# Designing a minibinder for OsmC

The target is the bacterial osmotically inducible protein OsmC.

Target sequence: MVRINLQYEGDLRVRAEHAPSGVTLKTDAPVDNQGKAASFSPTDLVATGLGSCMAASMGIVARREGIDLKGMSIEVNKIMSQDPPRRIDTLEVELKIPTRPDSDKIALLEETALHCPAAKSIHPQIKMKVNFHWGT

Starting binder sequence: QQQSSEGHRHYDLQRDPGESYEDWDAKMFRRLYRVFKRDARRRLHHHHHGSSESLSERVEREVRRRLREFSELYEEIQRNL

Here is the predicted structure of the unmutated complex.
């Protein structure tokens, strides 16, 4: 169990603390919802969680396989629903990996990312569109 | 699921809400079985002709070894992330 402490600071801003480490972050409302976009929105953190979970999961497997993923970059595009209720419709994930391992290791790392804990945790109706770019 | 040019691989995924996590994972393991089998066949076809073990037996043993190893890593991921 991991405790996260949150405090509403007004103006649609929330401060969060990861209790085990004391590390903090803040959320703000998105621009299209009367916010200032001064930080991540709540649903931006969901998108960030998916991208970072994919990377960490791949890292565990890559370490065992002797593959160096350092320098891998990930772009996540969050696409909100156009129809009610307001929800995440699609998470587009672009991964650029600067190495190109053998095809079996590529398949292994891709499966690991696509089945990471965050991918299992997001609402099943959310569409995941994932693009891996190896050797870029 | 879709794949395109070498070095660029594309996946469109939407989990069926009625599908169990076990069935979802089983699909992954079946795909990895096929990948590992293809790779093992390619790597092992140049081995000694004096062995009593057939190529098919050697391939299957290697594939099972790799799947066991991955299963252990997968459990580590589930436990820690």
């Amino acid at each position: 169990m991991v405790r996260i402490n949150l405090q509403y600071e007004g103006d649609l801003r929330v401060r969060a603390e990861h209790a085990p480490s004391g590390v903090t972050l803040k959320t703000d409302a998105p621009v299209d919802n009367q916010g200032k976009a001064a930080s991540f929105s709540p649903t931006d953190l969901v998108a960030t969680g998916l991208g970072s979970c994919m990377a960490a999961s791949m890292g565990i497997v890559a370490r065992r396989e002797g593959i160096d993923l350092k320098g891998m970059s990930i772009e996540v595009n969050k696409i909100m629903s156009q129809d009610p209720p307001r929800r995440i419709d699609t998470l587009e994930v672009e991964l650029k990996i600067p190495t190109r391992p053998d095809s079996d290791k590529i398949a292994l790392l891709e499966e690991t990312a696509l089945h990471c804990p965050a991918a299992k945790s997001i609402h099943p109706q959310i569409k995941m569109k994932v693009n891996f770019h190896w050797g870029t | 699921q879709q794949q395109s040019s070498e070095g660029h691989r594309h996946y469109d995924l939407q989990r069926d809400p009625g599908e169990s996590y076990e069935d979802w994972d089983a699909k992954m393991f079946r795909r990895l079985y096929r990948v590992f089998k293809r790779d093992a066949r390619r790597r092992l076809h140049h081995h000694h002709h004096g062995s009593s073990e057939s190529l098919s037996e050697r391939v299957e043993r290697e594939v099972r070894r790799r799947l066991r190893e991955f299963s252990e890593l997968y459990e580590e991921i589930q436990r820690n992330l």

All structures and changes in binding described here are computed predictions, and none has been measured.

## The binder's strand and nearby loops

Problem: In trial 1, what does Glu6→Pro/Arg15→Glu/Tyr21→Phe do to the starting binder, our first incumbent?

Solution: It is predicted to be very harmful. Without a hydroxyl, Phe21 still touches target Lys120 but cannot hydrogen-bond to its backbone. Glu15 stays against target Pro124, while binder Pro17 loses that contact, and position 6 remains peripheral. The missing hydrogen bond may matter, but no mutation is isolated.

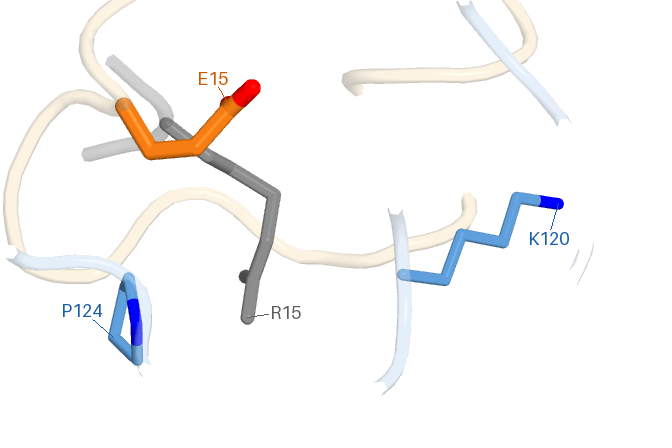
Arg15→Glu near target Lys120 and Pro124, with the old side chain gray, the new one orange and target residues blue. Throughout, dashed lines are the polar contacts of just the one model drawn; the text follows the consensus of the predictions, so the two can differ.

Problem: Trial 2 makes Leu13→Lys/Arg15→Met/Asp39→Thr, in the strand, a loop and the first helix. How does it compare?

Solution: This variant is inferior by the score. Thr39 removes a repulsion with target Asp104, and Met15 still touches target Pro124, though binder Pro17 no longer does. Lys13 keeps its contacts but brings a charge to the nonpolar target residues Leu114 and Met128, a plausible cost.

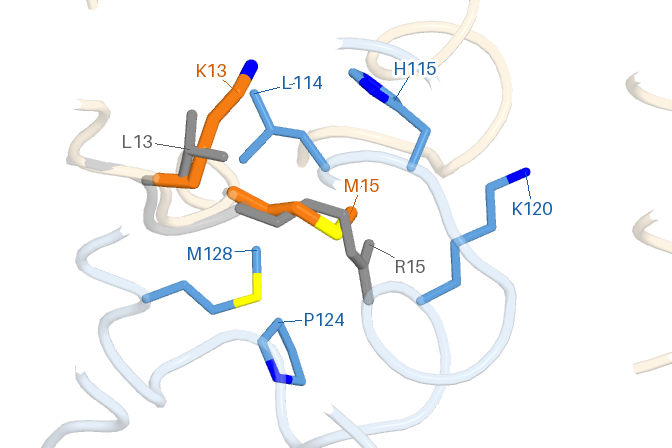
Leu13→Lys and Arg15→Met with target Leu114, His115, Lys120, Pro124 and Met128.

Problem: What follows from Glu6→Ala/Arg9→Glu/Leu32→Met in trial 3?

Solution: The predicted harm is large, and the binder can no longer be placed reliably. In the incumbent, Arg9 forms a salt bridge with target Glu110, Leu32 rests on target Leu108 and Glu111, and Glu6 only grazes target Arg100. Glu9 would turn attraction into repulsion, making it a suspect, though an unproven one.

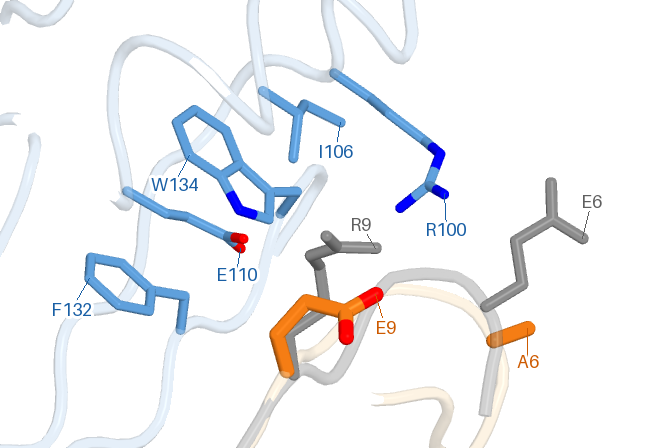
Arg9→Glu and Glu6→Ala with target Arg100, Ile106, Glu110, Phe132 and Trp134.

## Along the target helix bearing Glu110 and His115

Problem: Trial 4 changes only Met28→Asn, in the binder's first helix. What happens?

Solution: The design is far inferior by the score, with no trustworthy bound arrangement. Met28 lies across target Glu111 and His115. Asparagine is shorter and less comfortable in a helix, so it probably fails to fill that space.

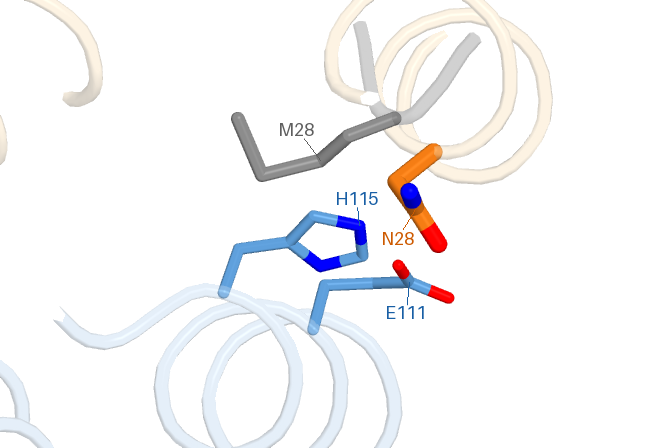
Met28→Asn beside target Glu111 and His115.

Problem: How does trial 5 fare with Tyr11→Phe in the strand and Glu69→Gln/Tyr74→Leu in the second helix?

Solution: The combination is predicted to be harmful. Phe11 keeps its packing but loses the hydrogen bond to target Glu110. Leu74 gives up hydrogen bonds to target Lys120 and the His115 backbone, and finds no lasting partner. Gln69 settles against target Arg64, while binder Pro17 and Leu81 each lose a contact. The lost hydrogen bonds may contribute, but their shares cannot be separated.

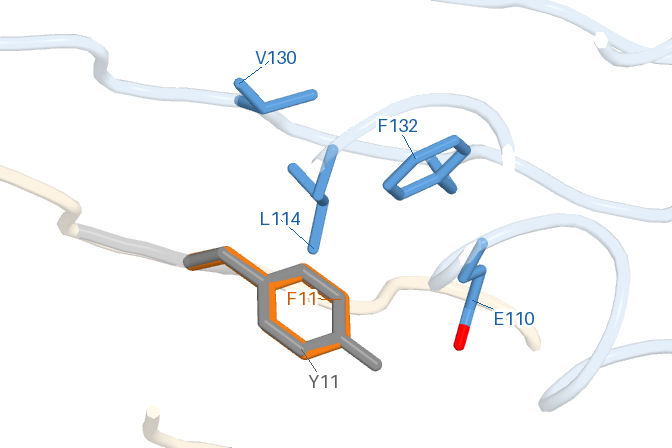
Tyr11→Phe among target Glu110, Leu114, Val130 and Phe132.

Problem: What does Arg9→Lys/Arg15→Val/Val35→Ile do in trial 6?

Solution: It proves far inferior by the score, and the binder's placement becomes uncertain. Lysine keeps the charge of Arg9 but may not reproduce its reach over target Ile106 and Glu110. Val15 shortens a side chain that touches target Pro124, and Ile35 adds bulk against target Asp104 and Ala107. Any of these could be responsible.

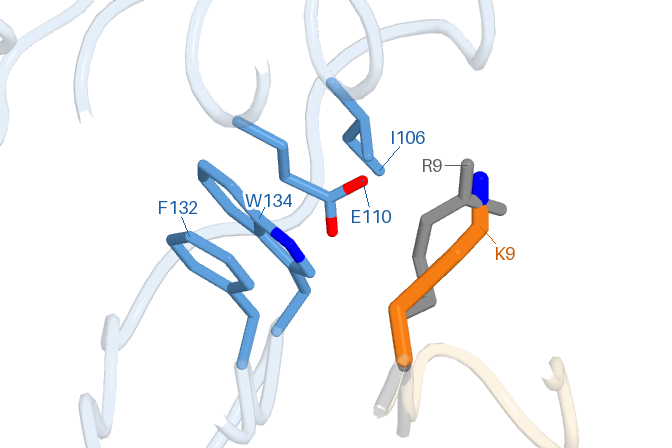
Arg9→Lys with target Ile106, Glu110, Phe132 and Trp134.

Problem: Trial 7 alters both binder helices through Met28→His/Arg31→Lys/Phe70→Gln. What is the effect?

Solution: The set is predicted to be harmless but no better, so the incumbent stays. His28 covers target Glu111 and His115 and adds a hydrogen bond to Glu111, suggesting that position 28 accepts polarity given enough bulk. Lys31 preserves the salt bridge to target Glu111, and Gln70 gains a hydrogen bond to target Glu65. Binder Arg15 also gains one, but Tyr21 and Tyr74 lose theirs, so the changes may cancel.

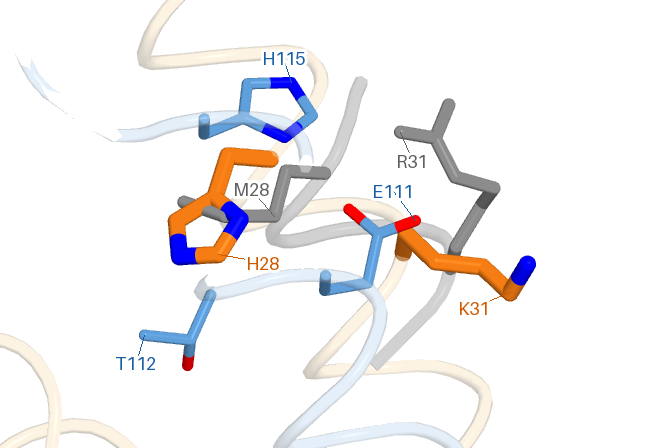
Met28→His and Arg31→Lys near target Glu111, Thr112 and His115.

## Opposite target Asp102 and Asp104

Problem: Trial 8 reverses a charge in the first helix with Asp39→Arg. What results?

Solution: The variant is about level by the score and is not kept. Arg39 removes the repulsion with target Asp104 and forms a salt bridge with target Asp102. The cost of ordering and partly dehydrating a long, charged side chain may offset those gains.

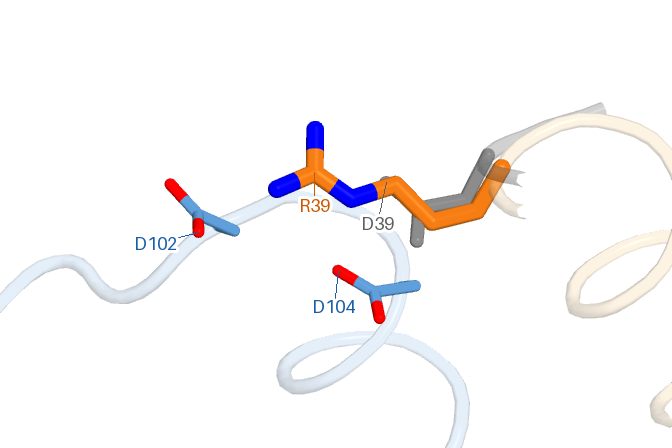
Asp39→Arg facing target Asp102 and Asp104.

Problem: And what of Asp39→Ala, in trial 9?

Solution: This mutation is predicted to be helpful and enters the incumbent. Ala39 still touches target Asp104, without the clash of negative charges. Alanine also favors helices and has no flexible chain to immobilize, which may explain its advantage over arginine.

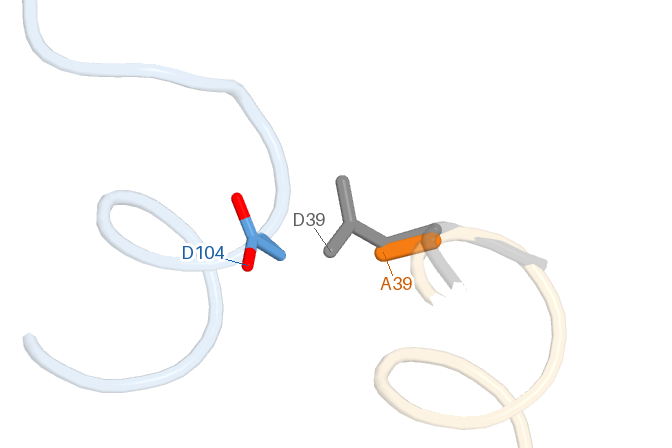
Asp39→Ala beside target Asp104.

## Around target Leu114, Lys120 and Met128

Problem: How does Leu13→Ile, in the binder's strand, fare in trial 10?

Solution: The design is superior by the score, and Ile13 joins Ala39 in the incumbent. Both isomers touch target Leu114 and Met128 and hydrogen-bond to Met128 through the backbone, so the contacts do not explain the gain. Isoleucine's branching near the backbone suits strands and may steady this one.

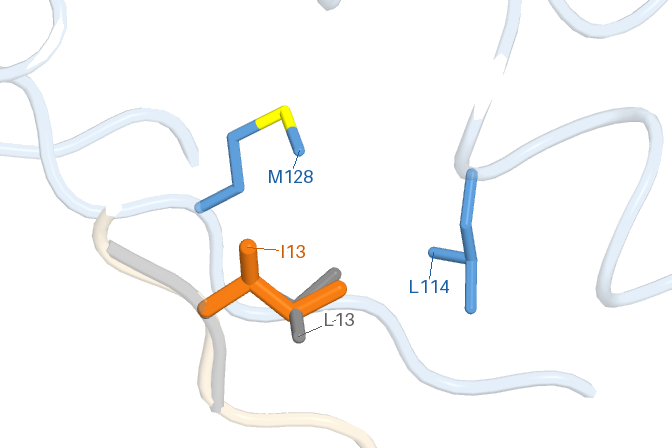
Leu13→Ile against target Leu114 and Met128.

Problem: Trial 11 makes Trp24→Gln in the first helix. What changes?

Solution: The mutation is predicted to be harmless, with no gain, and is not kept. Trp24 lies against target His115 and Lys120, whereas Gln24 only brushes His115. Elsewhere, binder Arg31 gains packing and Gln14 loses some. The large ring apparently contributes less than its size suggests.

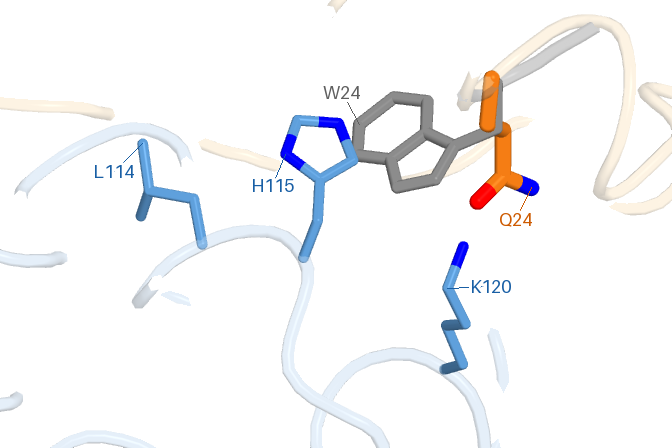
Trp24→Gln near target Leu114, His115 and Lys120.

Problem: What comes of Glu6→Arg/Ile13→Glu/Pro17→Glu in trial 12?

Solution: The result is far inferior by the score. Position 6 loses a backbone hydrogen bond to target Arg100, Glu17 leaves target Pro124, and binder Arg15 loses the hydrogen bond it now makes to the target Lys120 backbone. Glu13 keeps its contacts but puts a charge against target Leu114 and Met128. As with Lys13, this is a likely penalty, though other mutations accompany it.

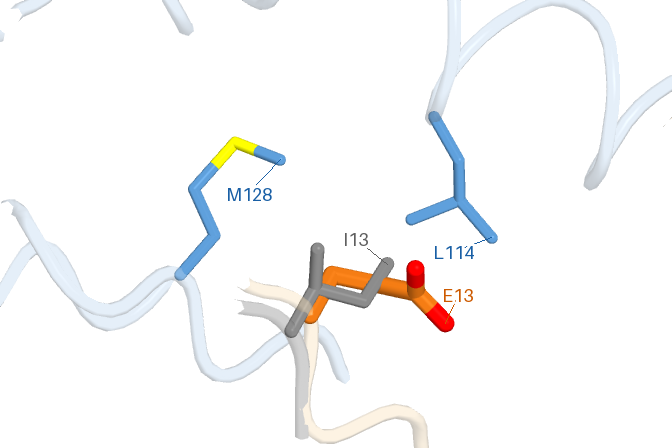
Ile13→Glu against target Leu114 and Met128.

Problem: In trial 13, how does the incumbent respond to Arg15→Trp/Met28→Arg/Phe70→Leu?

Solution: Severe harm is predicted, and no dependable complex emerges. The mutations replace Arg15 on target Lys120 and Pro124, Met28 on target Glu111 and His115, and Phe70 on target Leu108. Tryptophan may fit poorly, or arginine may be too long for position 28, but the cause is unresolved.

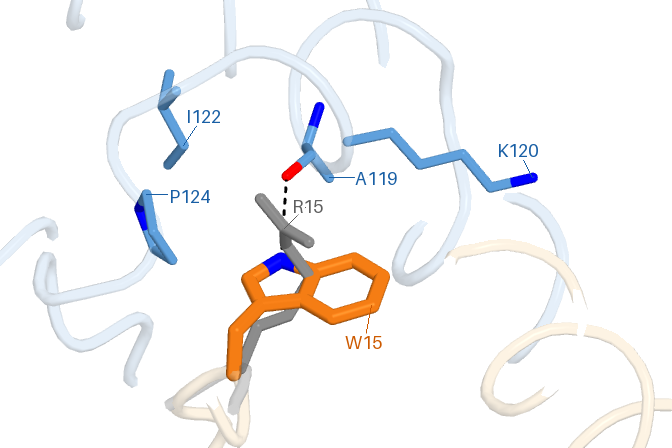
Arg15→Trp with target Ala119, Lys120, Ile122 and Pro124.

## The binder's helices and the strand beside them

Problem: Trial 14 applies Leu73→Asp/Tyr74→Arg/Leu81→Met to the second helix and the tail beyond it. What is the outcome?

Solution: The trio is predicted to be helpful, and all three mutations are carried forward. Asp73 keeps contact with target Val61 and Arg64 and adds a salt bridge to Arg64, as does binder Glu72. Met81 leaves target Ser57, retains Ala56 and reaches Cys53 and Pro117. Binder Phe70 now touches target Val61, and binder Arg66 pairs with target Glu65. These gains seem to outweigh Arg74, which loses the tyrosine's hydrogen bonds and sits near the positive target Lys120. No single mutation can take the credit.

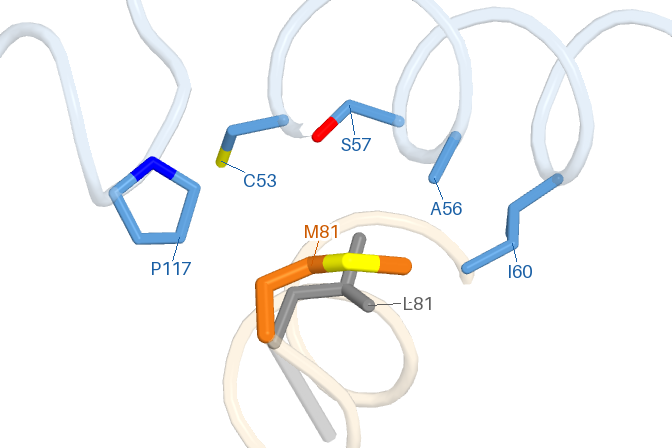
Leu81→Met among target Cys53, Ala56, Ser57, Ile60 and Pro117.

Problem: What does the strand mutation Ile13→Trp do in trial 15?

Solution: It is inferior by the score. Trp13 keeps the old contacts and adds target His115, but binder His8 and Gln14 lose their packing on target Asn131 and Lys127. The bulky ring may nudge the strand out of its preferred position.

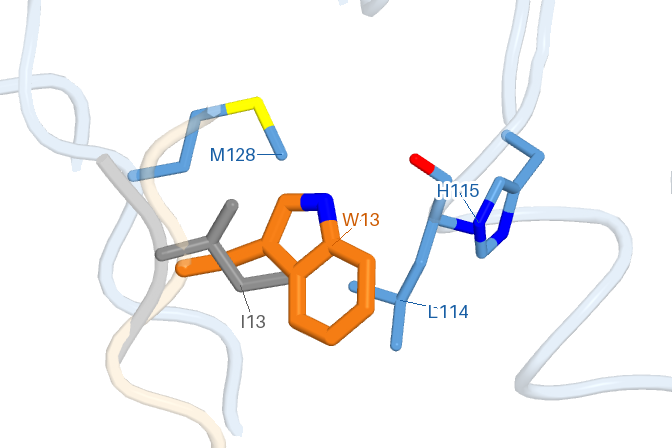
Ile13→Trp with target Leu114, His115 and Met128.

Problem: Trial 16 combines Trp24→Gln/Asp73→Glu/Glu76→Tyr. How does it compare?

Solution: The prediction is that it is harmful. Tyr76 stays on target Ile60 but forfeits the salt bridge to target Arg63. Glu73 still pairs with target Arg64 but leaves Val61, and binder Met81 slips off target Pro117. New hydrogen bonds from binder Gln24 and Arg74 evidently do not compensate. Since Trp24→Gln alone was neutral on an earlier incumbent, the second-helix mutations are likelier causes.

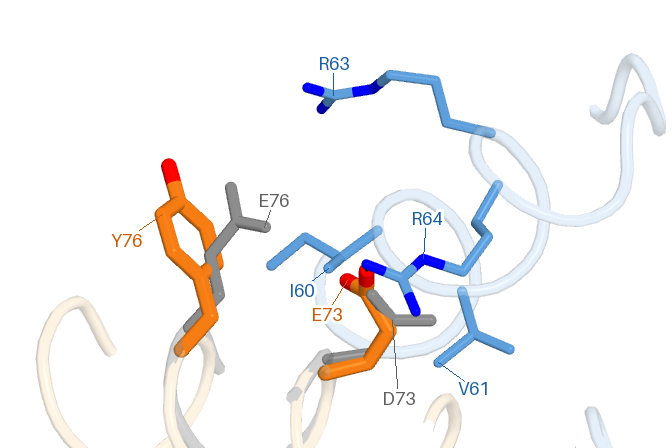
Asp73→Glu and Glu76→Tyr with target Ile60, Val61, Arg63 and Arg64.

Problem: What is the effect of Arg43→Asn, in the first helix, in trial 17?

Solution: The score is essentially unchanged, and Arg43 stays. Its salt bridges to target Asp102 and Asp104 vanish, and Asn43 makes no persistent contact. As with Arg39, ion pairs on this patch seem to add little, perhaps because water competes for the charges.

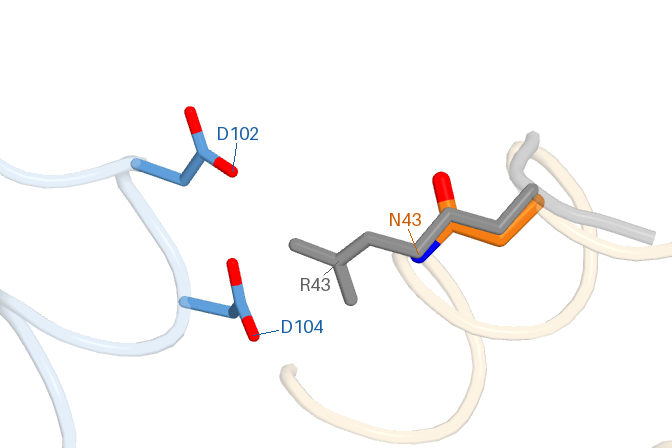
Arg43→Asn near target Asp102 and Asp104.

Problem: How does His10→Gln/Ile13→Leu/Ala39→Asp fare in trial 18?

Solution: The variant is inferior by the score. Gln10 loses the hydrogen bond to target Asn131, and binder His8 no longer rests on that residue. Leu13 keeps the same contacts, while Asp39 restores the repulsion with target Asp104. Undoing two individually helpful mutations could explain the decline, so the role of Gln10 is unclear.

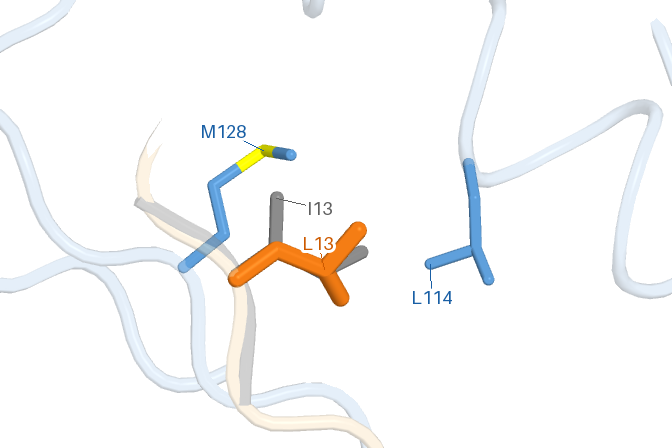
Ile13→Leu against target Leu114 and Met128.

## What OsmC wants from a binder

The best design is the incumbent from trial 14, carrying Leu13→Ile/Asp39→Ala/Leu73→Asp/Tyr74→Arg/Leu81→Met. It is far superior to the start by the score, and its interface is predicted with confidence.

Final binder sequence: QQQSSEGHRHYDIQRDPGESYEDWDAKMFRRLYRVFKRAARRRLHHHHHGSSESLSERVEREVRRRLREFSEDREEIQRNM

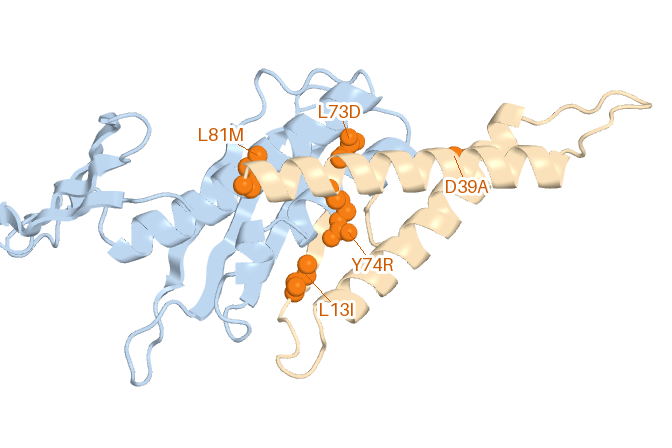
The final complex, with the target pale blue, the binder pale orange and side chains that differ from the start as orange spheres.

The predictions favor a binder strand that pairs, backbone to backbone, with target Met128, Val130, Phe132 and Trp134. Binder position 13 does best with a medium, nonpolar, strand-forming side chain, isoleucine. Arg9 and Tyr11 on target Glu110, and Arg15 on target Lys120 and Pro124, look worth keeping, although they were only changed in combination.

In the first helix, the predictions favor enough bulk at position 28 to cover target Glu111 and His115, and a small, neutral alanine at 39. Trp24 and Arg43 appear replaceable. In the second helix and tail, the favored combination sets acidic Glu72, Asp73 and Glu76 against target Arg63 and Arg64, with Met81 reaching target Cys53 and Pro117. Arg74 comes with that set but has no demonstrated benefit of its own.

The predictions argue against asparagine at binder position 28, an acid at 39, and tryptophan or, less certainly, a charge at 13. Extra contacts alone do not guarantee better predicted binding to this target.